Student: How does this starting minibinder sit on its target, a HEPN domain-containing protein from Pseudomonadota?

Starting design: MKNWPELLEMIWRQFREFAPDQPTRARLDFLAAGLILLRARGVPEKDVAALEEAYQEVKEELEKEQ

Target: MSFNPVEFYQLASILFGQQKGAAQYSESFTRTVISRAYYSAFLVARNQSGINKSTKDVHQEVRDYFRSSGKAKIANQLDDLRTRRNDADYQIDKNLTSRDSGIALKLSESILKEFKSI

Predicted structure:
Amino acid sequence: MSFNPVEFYQLASILFGQQKGAAQYSESFTRTVISRAYYSAFLVARNQSGINKSTKDVHQEVRDYFRSSGKAKIANQLDDLRTRRNDADYQIDKNLTSRDSGIALKLSESILKEFKSI
Amino acid sequence: MKNWPELLEMIWRQFREFAPDQPTRARLDFLAAGLILLRARGVPEKDVAALEEAYQEVKEELEKEQ
């Protein structure tokens, strides 16, 4: 309980703003921003849903919860973010750029604002 | 963000909070990004040494997985 998941978004924002003109080493920043953006929004959403699991199934359960609760926009944005996070974490040969991390950061921002966490 | 000691602490907290289903490469990318950020902010090498050690440990783990 001492850890606030919004902190993931905060670091993602710092990393995104740091790398101007340094495209050669932006891959680790890009992938990290996407990963941190997803986990920030996901953990806030999980906490709001009352679901308290750490299994892989929990990602889908949280999306299903918000979809069935009349908040399909949040569920759709979480799904988009999860797909992007899967690319960043597992598709090591996929070309990801600051455009991808920027989109992920904006999706995370939208979700966090909807929950008034930022 | 404020000064680099708070940023270093944030990086350590988030490294410890990595989800167990994330791959070794994701942890390596995170540590690489954190080290680059801290060094860009002028953090002395003595103050990032433990984080560099963590980076090397994760790098070795990834190499064993190949």

Tutor: Every structure and every shift in binding here is computed, not measured. The binder's first helix lies across target F3, E7, F8 and L11, with binder R13 forming a salt bridge to that glutamate. The following loop reaches target R36, Y39, D89 and Y90. The second helix covers target S28 and T32 and a hydrophobic patch that includes I14, L15 and F29. This design is our first baseline, the best so far against which a trial is compared.

Student: What does L37V do in the binder's second helix?

Tutor: It is predicted to be harmless, with no gain, so the baseline stays. Leucine rests against target I14, L15 and Q18. The shorter valine loses target I14, but binder L7 picks up that contact, which may compensate.

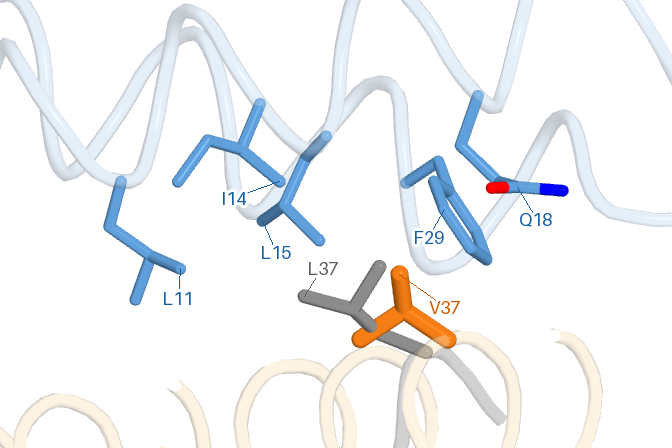
L37V, with the old side chain gray, the new one orange, and target residues including I14, L15 and Q18 blue. Only one of the repeated predictions is pictured each time, with dashes for its possible hydrogen bonds; a bond that most other predictions lack is treated as absent in the text.

Student: And D21G, in the loop?

Tutor: The predicted effect is neutral, and D21 stays. Glycine gives up the aspartate's hydrogen bond to target Y39 and its backbone bond to target Y90. Binder Q22 now bonds to target Y39 while losing target S35, so the loop seems able to rearrange its polar contacts.

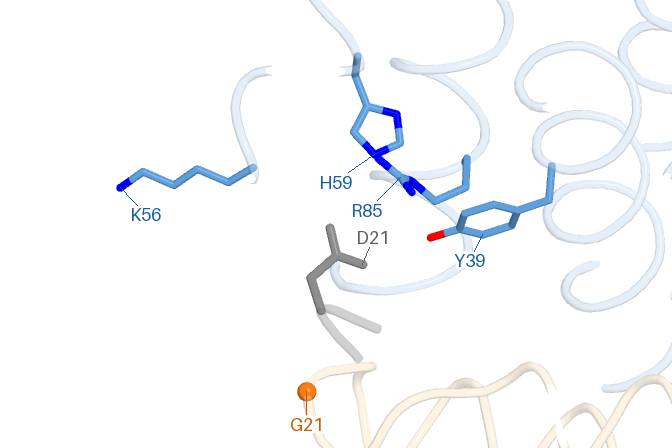
D21G, shown with target Y39, K56, H59 and R85.

Student: What about D29H, in the second helix?

Tutor: This change is predicted to be helpful and enters the baseline. Aspartate touches target S28 and makes a backbone hydrogen bond to target T32. Histidine keeps both, adds a hydrogen bond to target S28, and lies against target E27 and R31. Its ring probably covers this polar surface better, and removing a negative charge near target E27 may also help.

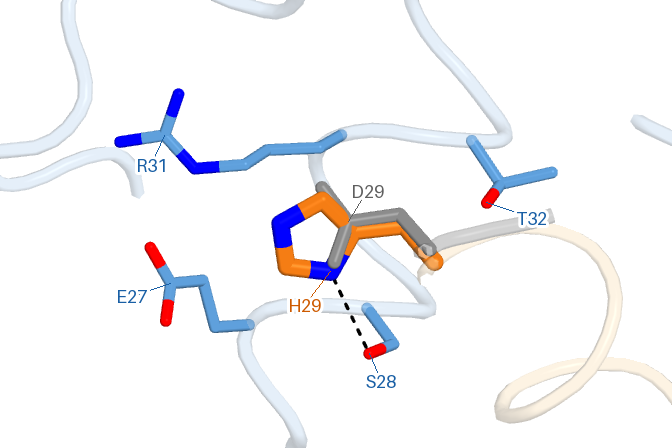
D29H beside target E27, S28, R31 and T32.

Student: How does R41H fare, further along that helix?

Tutor: It makes no real predicted difference and is not kept. Arginine hydrogen-bonds to target Q18, whereas histidine only grazes it, suggesting that this bond contributes little.

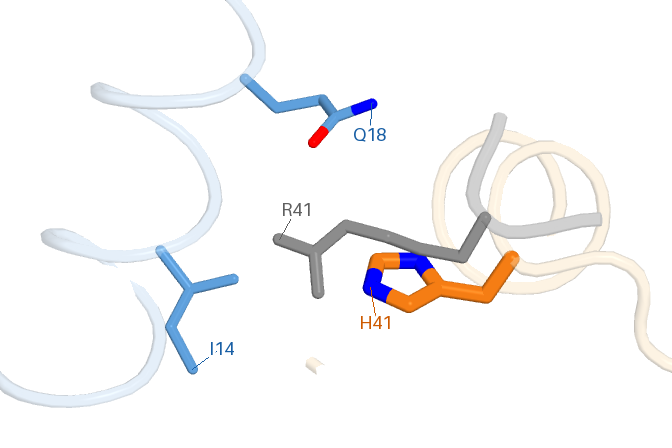
R41H with target I14 and Q18.

Student: What happens with L37F?

Tutor: The predicted effect is neutral, so leucine remains. Phenylalanine meets the same target residues, I14, L15 and Q18. Together with the valine trial, this suggests a site that accepts hydrophobic side chains of different sizes.

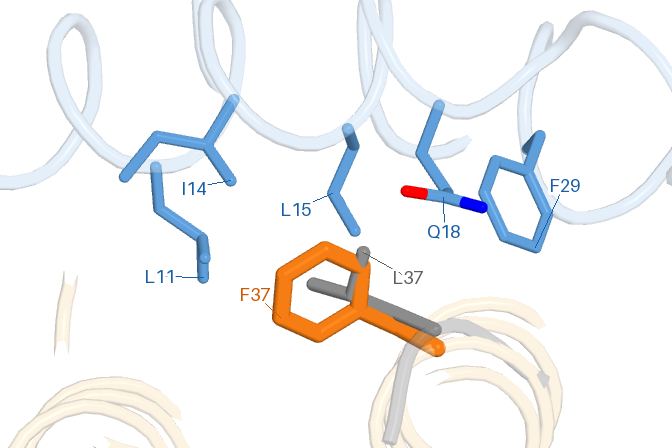
L37F among target L11, I14, L15, Q18 and F29.

Student: And A33G, one helical turn earlier?

Tutor: It is predicted to be very harmful, and alanine stays. The alanine nestles among target L15, S28, F29 and T32, while glycine only brushes L15 and F29. Removing the methyl group probably leaves a gap, and glycine may also destabilize the helix.

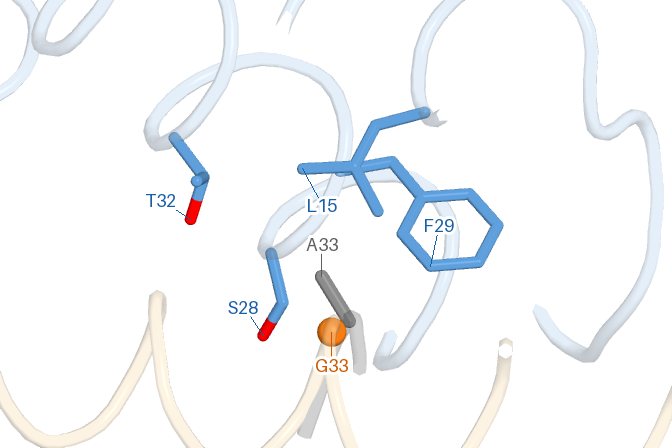
A33G with target L15, S28, F29 and T32.

Student: What does the neighbouring change A32T do?

Tutor: Its predicted effect is positive, so it joins D29H in the baseline. Alanine hardly reaches target S28, but the larger threonine settles against it. That closer fit may explain the gain, although some contacts fade elsewhere, including those of binder A33 with target L15 and S28.

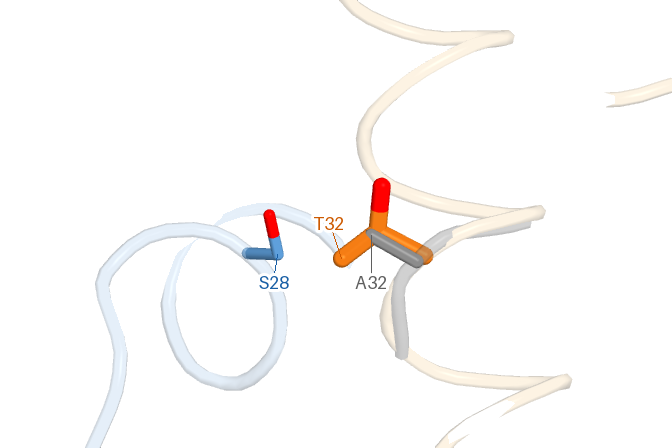
The binder's A32T next to target S28.

Student: In the first helix, what comes of Q14Y?

Tutor: The predicted effect is strongly negative, and the change is dropped. Glutamine fits against target F3, F8 and L11 and hydrogen-bonds to the backbone of target E7. Tyrosine also bonds to target E7 but loses target L11, as does binder I11. Binder R13 loses target F3 too, so the bulky ring may disturb how this helix sits.

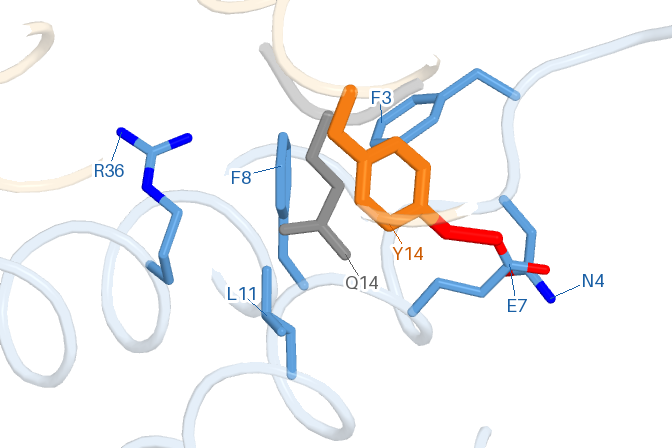
Q14Y amid target F3, E7, F8 and L11.

Student: How about Q22E, in the loop?

Tutor: It is predicted to be helpful and is carried forward with D29H and A32T. Glutamine hydrogen-bonds to target S35, R36 and D89. Glutamate trades those bonds for a salt bridge with target R36 and still leans on target Y39. The charge pairing apparently outweighs having the negative target D89 close by.

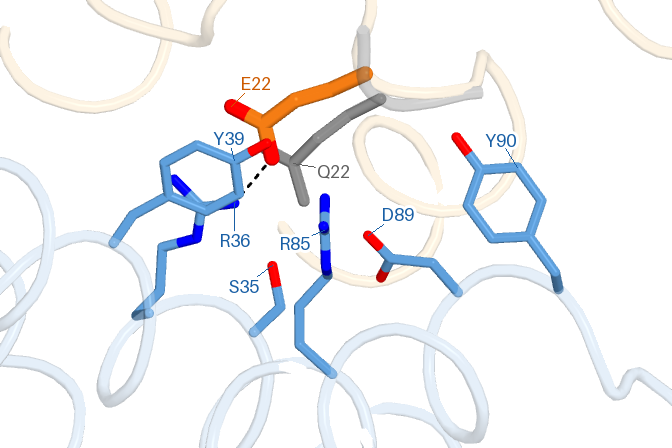
Q22E with target S35, R36, Y39 and D89.

Student: What does A33R do to that baseline?

Tutor: It is predicted to be very harmful and is discarded. Alanine now touches target L15 and F29, and arginine adds target S28 and T32. However, binder H29 loses its hydrogen bond to target S28 and its contact with target E27, and binder F30 loses its backbone bond to target T32. The long, charged side chain seems to gain contacts by displacing its neighbours.

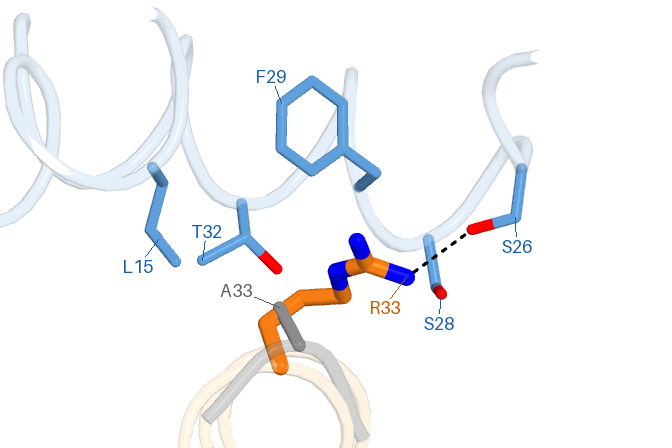
A33R among target L15, S28, F29 and T32.

Student: And Q14N?

Tutor: This one is predicted to be harmless, though no better, so glutamine stays. The shorter asparagine keeps target F8 and L11 but loses target F3 and E7, including the backbone hydrogen bond. Set beside the tyrosine trial, this suggests that fitting against target L11 matters more than that bond.

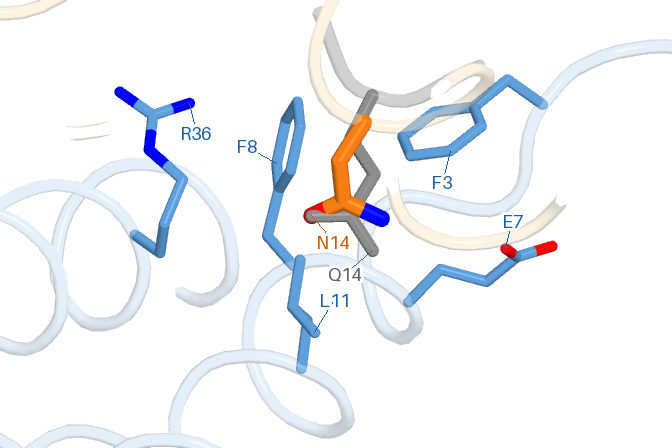
Q14N with target F3, E7, F8 and L11.

Student: What about E17N, at the end of the first helix?

Tutor: The predicted effect is neutral, leaving the baseline as it is. Glutamate and asparagine both lie against target F3, so a negative charge appears unnecessary here.

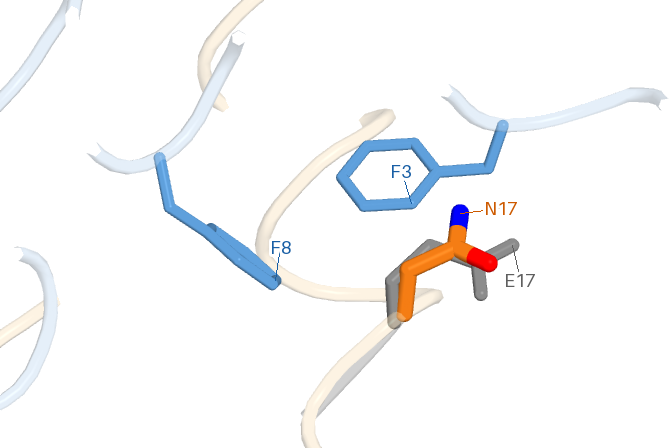
E17N near target F3 and F8.

Student: How does R25L turn out, early in the second helix?

Tutor: It is predicted to be neither helpful nor harmful, and arginine remains. Arginine rests on target I92, while leucine only skims target I92 and D89. Binder A26 gains a contact with target D89, possibly offsetting the loss.

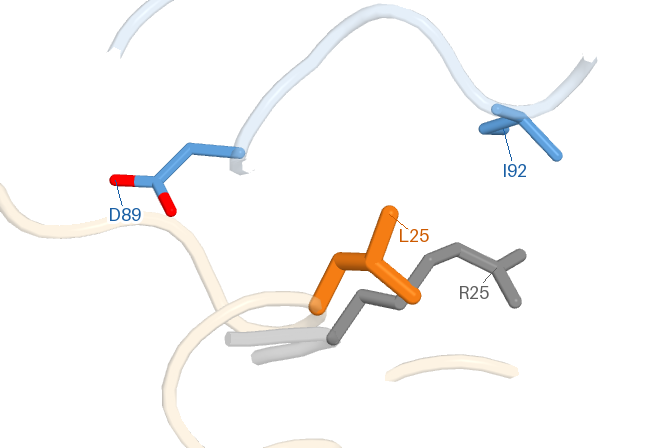
R25L beside target D89 and I92.

Student: What happens with A33H?

Tutor: The predicted effect is strongly negative, so alanine is retained. Histidine hydrogen-bonds to target S28 and the backbone of target F29, but loses alanine's contact with target L15. Binder I11 also parts from target L11, and binder H29 from target E27. With glycine, arginine and histidine all faring badly, this spot seems sized for a small nonpolar group.

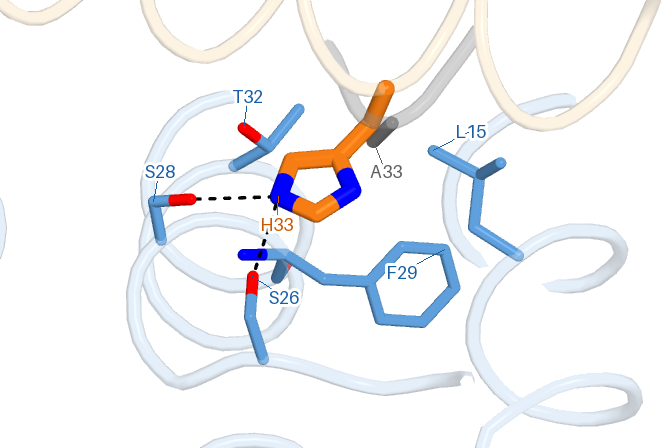
A33H amid target L15, S28, F29 and T32.

Student: And P23V, in the loop?

Tutor: It is predicted to be harmless but brings no gain, and proline stays. Both residues sit against target D89 and Y90, so a compact nonpolar side chain may suffice without proline's rigid ring.

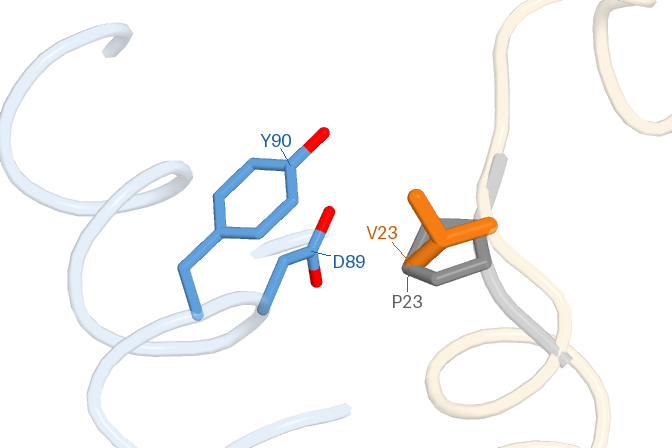
P23V alongside target D89 and Y90.

Student: What does F18M do at the start of the loop?

Tutor: Its predicted effect is neutral, and the baseline holds. Methionine lies against target R36 just as phenylalanine does. An arginine offers surface for nonpolar contact, and its partner here apparently need not be aromatic.

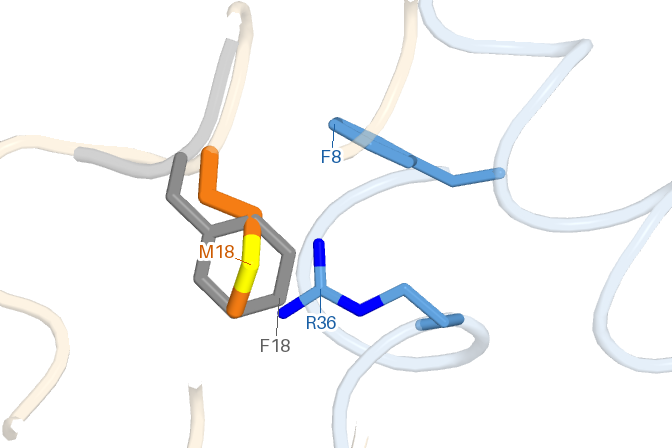
F18M with target F8 and R36.

Student: How about F30Y, in the second helix?

Tutor: The change is predicted to be harmless, without benefit, so it is not adopted. Tyrosine preserves phenylalanine's contacts with target L11, T32 and R36 and the backbone bond to target T32. The added hydroxyl finds no new partner on the target.

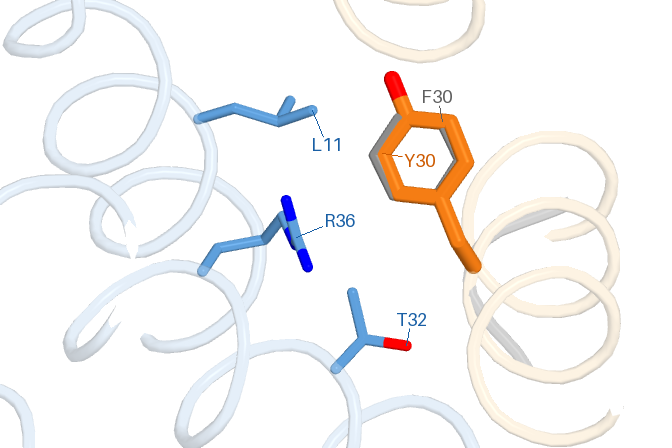
F30Y among target L11, T32 and R36.

Student: And E17D?

Tutor: It is predicted to be very harmful, and glutamate stays. Aspartate scarcely reaches target F3, where glutamate rests, and binder A33 loses target L15. Shortening alone cannot be the reason, since the similarly sized asparagine is tolerated. A charge held closer to the backbone may be unfavorable, but the contacts do not explain so large an effect.

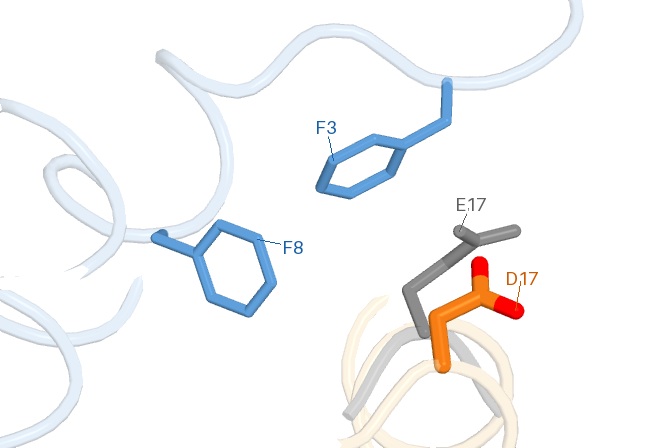
E17D near target F3 and F8.

Student: Which design comes out best overall?

Tutor: The one carrying D29H/A32T/Q22E. It is predicted to bind far better than the start, and its interface is modelled with confidence.

Final design: MKNWPELLEMIWRQFREFAPDEPTRARLHFLTAGLILLRARGVPEKDVAALEEAYQEVKEELEKEQ

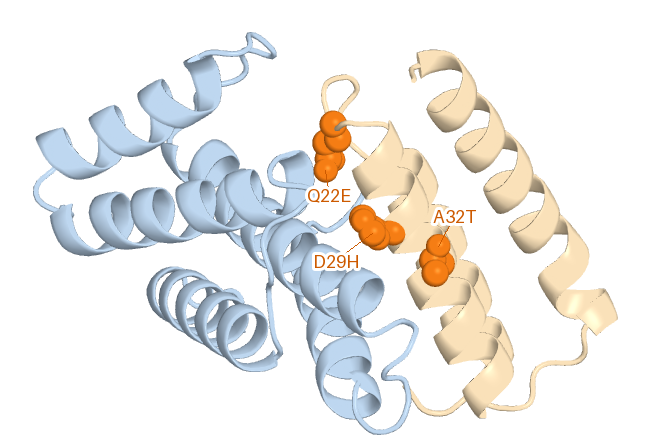
The final complex, with the target pale blue, the binder pale orange, and the side chains changed by D29H/A32T/Q22E as orange spheres.

Student: So what does this target want from a binder?

Tutor: The predictions favor a second helix that fits closely around target S28 and F29. That means histidine at binder position 29 to cover and hydrogen-bond to the polar surface, threonine at 32 to reach target S28, and alanine at 33 against target L15 and F29. Either phenylalanine or tyrosine serves at binder position 30, and hydrophobic residues of several sizes serve at 37. In the loop, they favor glutamate at binder position 22 to pair with target R36. In the first helix, they favor glutamine or asparagine at 14 against target F8 and L11, and glutamate or asparagine at 17 against target F3.

Binder positions 18, 21, 23, 25 and 41 each tolerate the one substitution tried. The changes to avoid, by these predictions, are glycine or bulky residues at 33, tyrosine at 14 and aspartate at 17. New contacts appear to be worth little when they cost the binder its fit against the target's hydrophobic surface or displace neighbouring hydrogen bonds.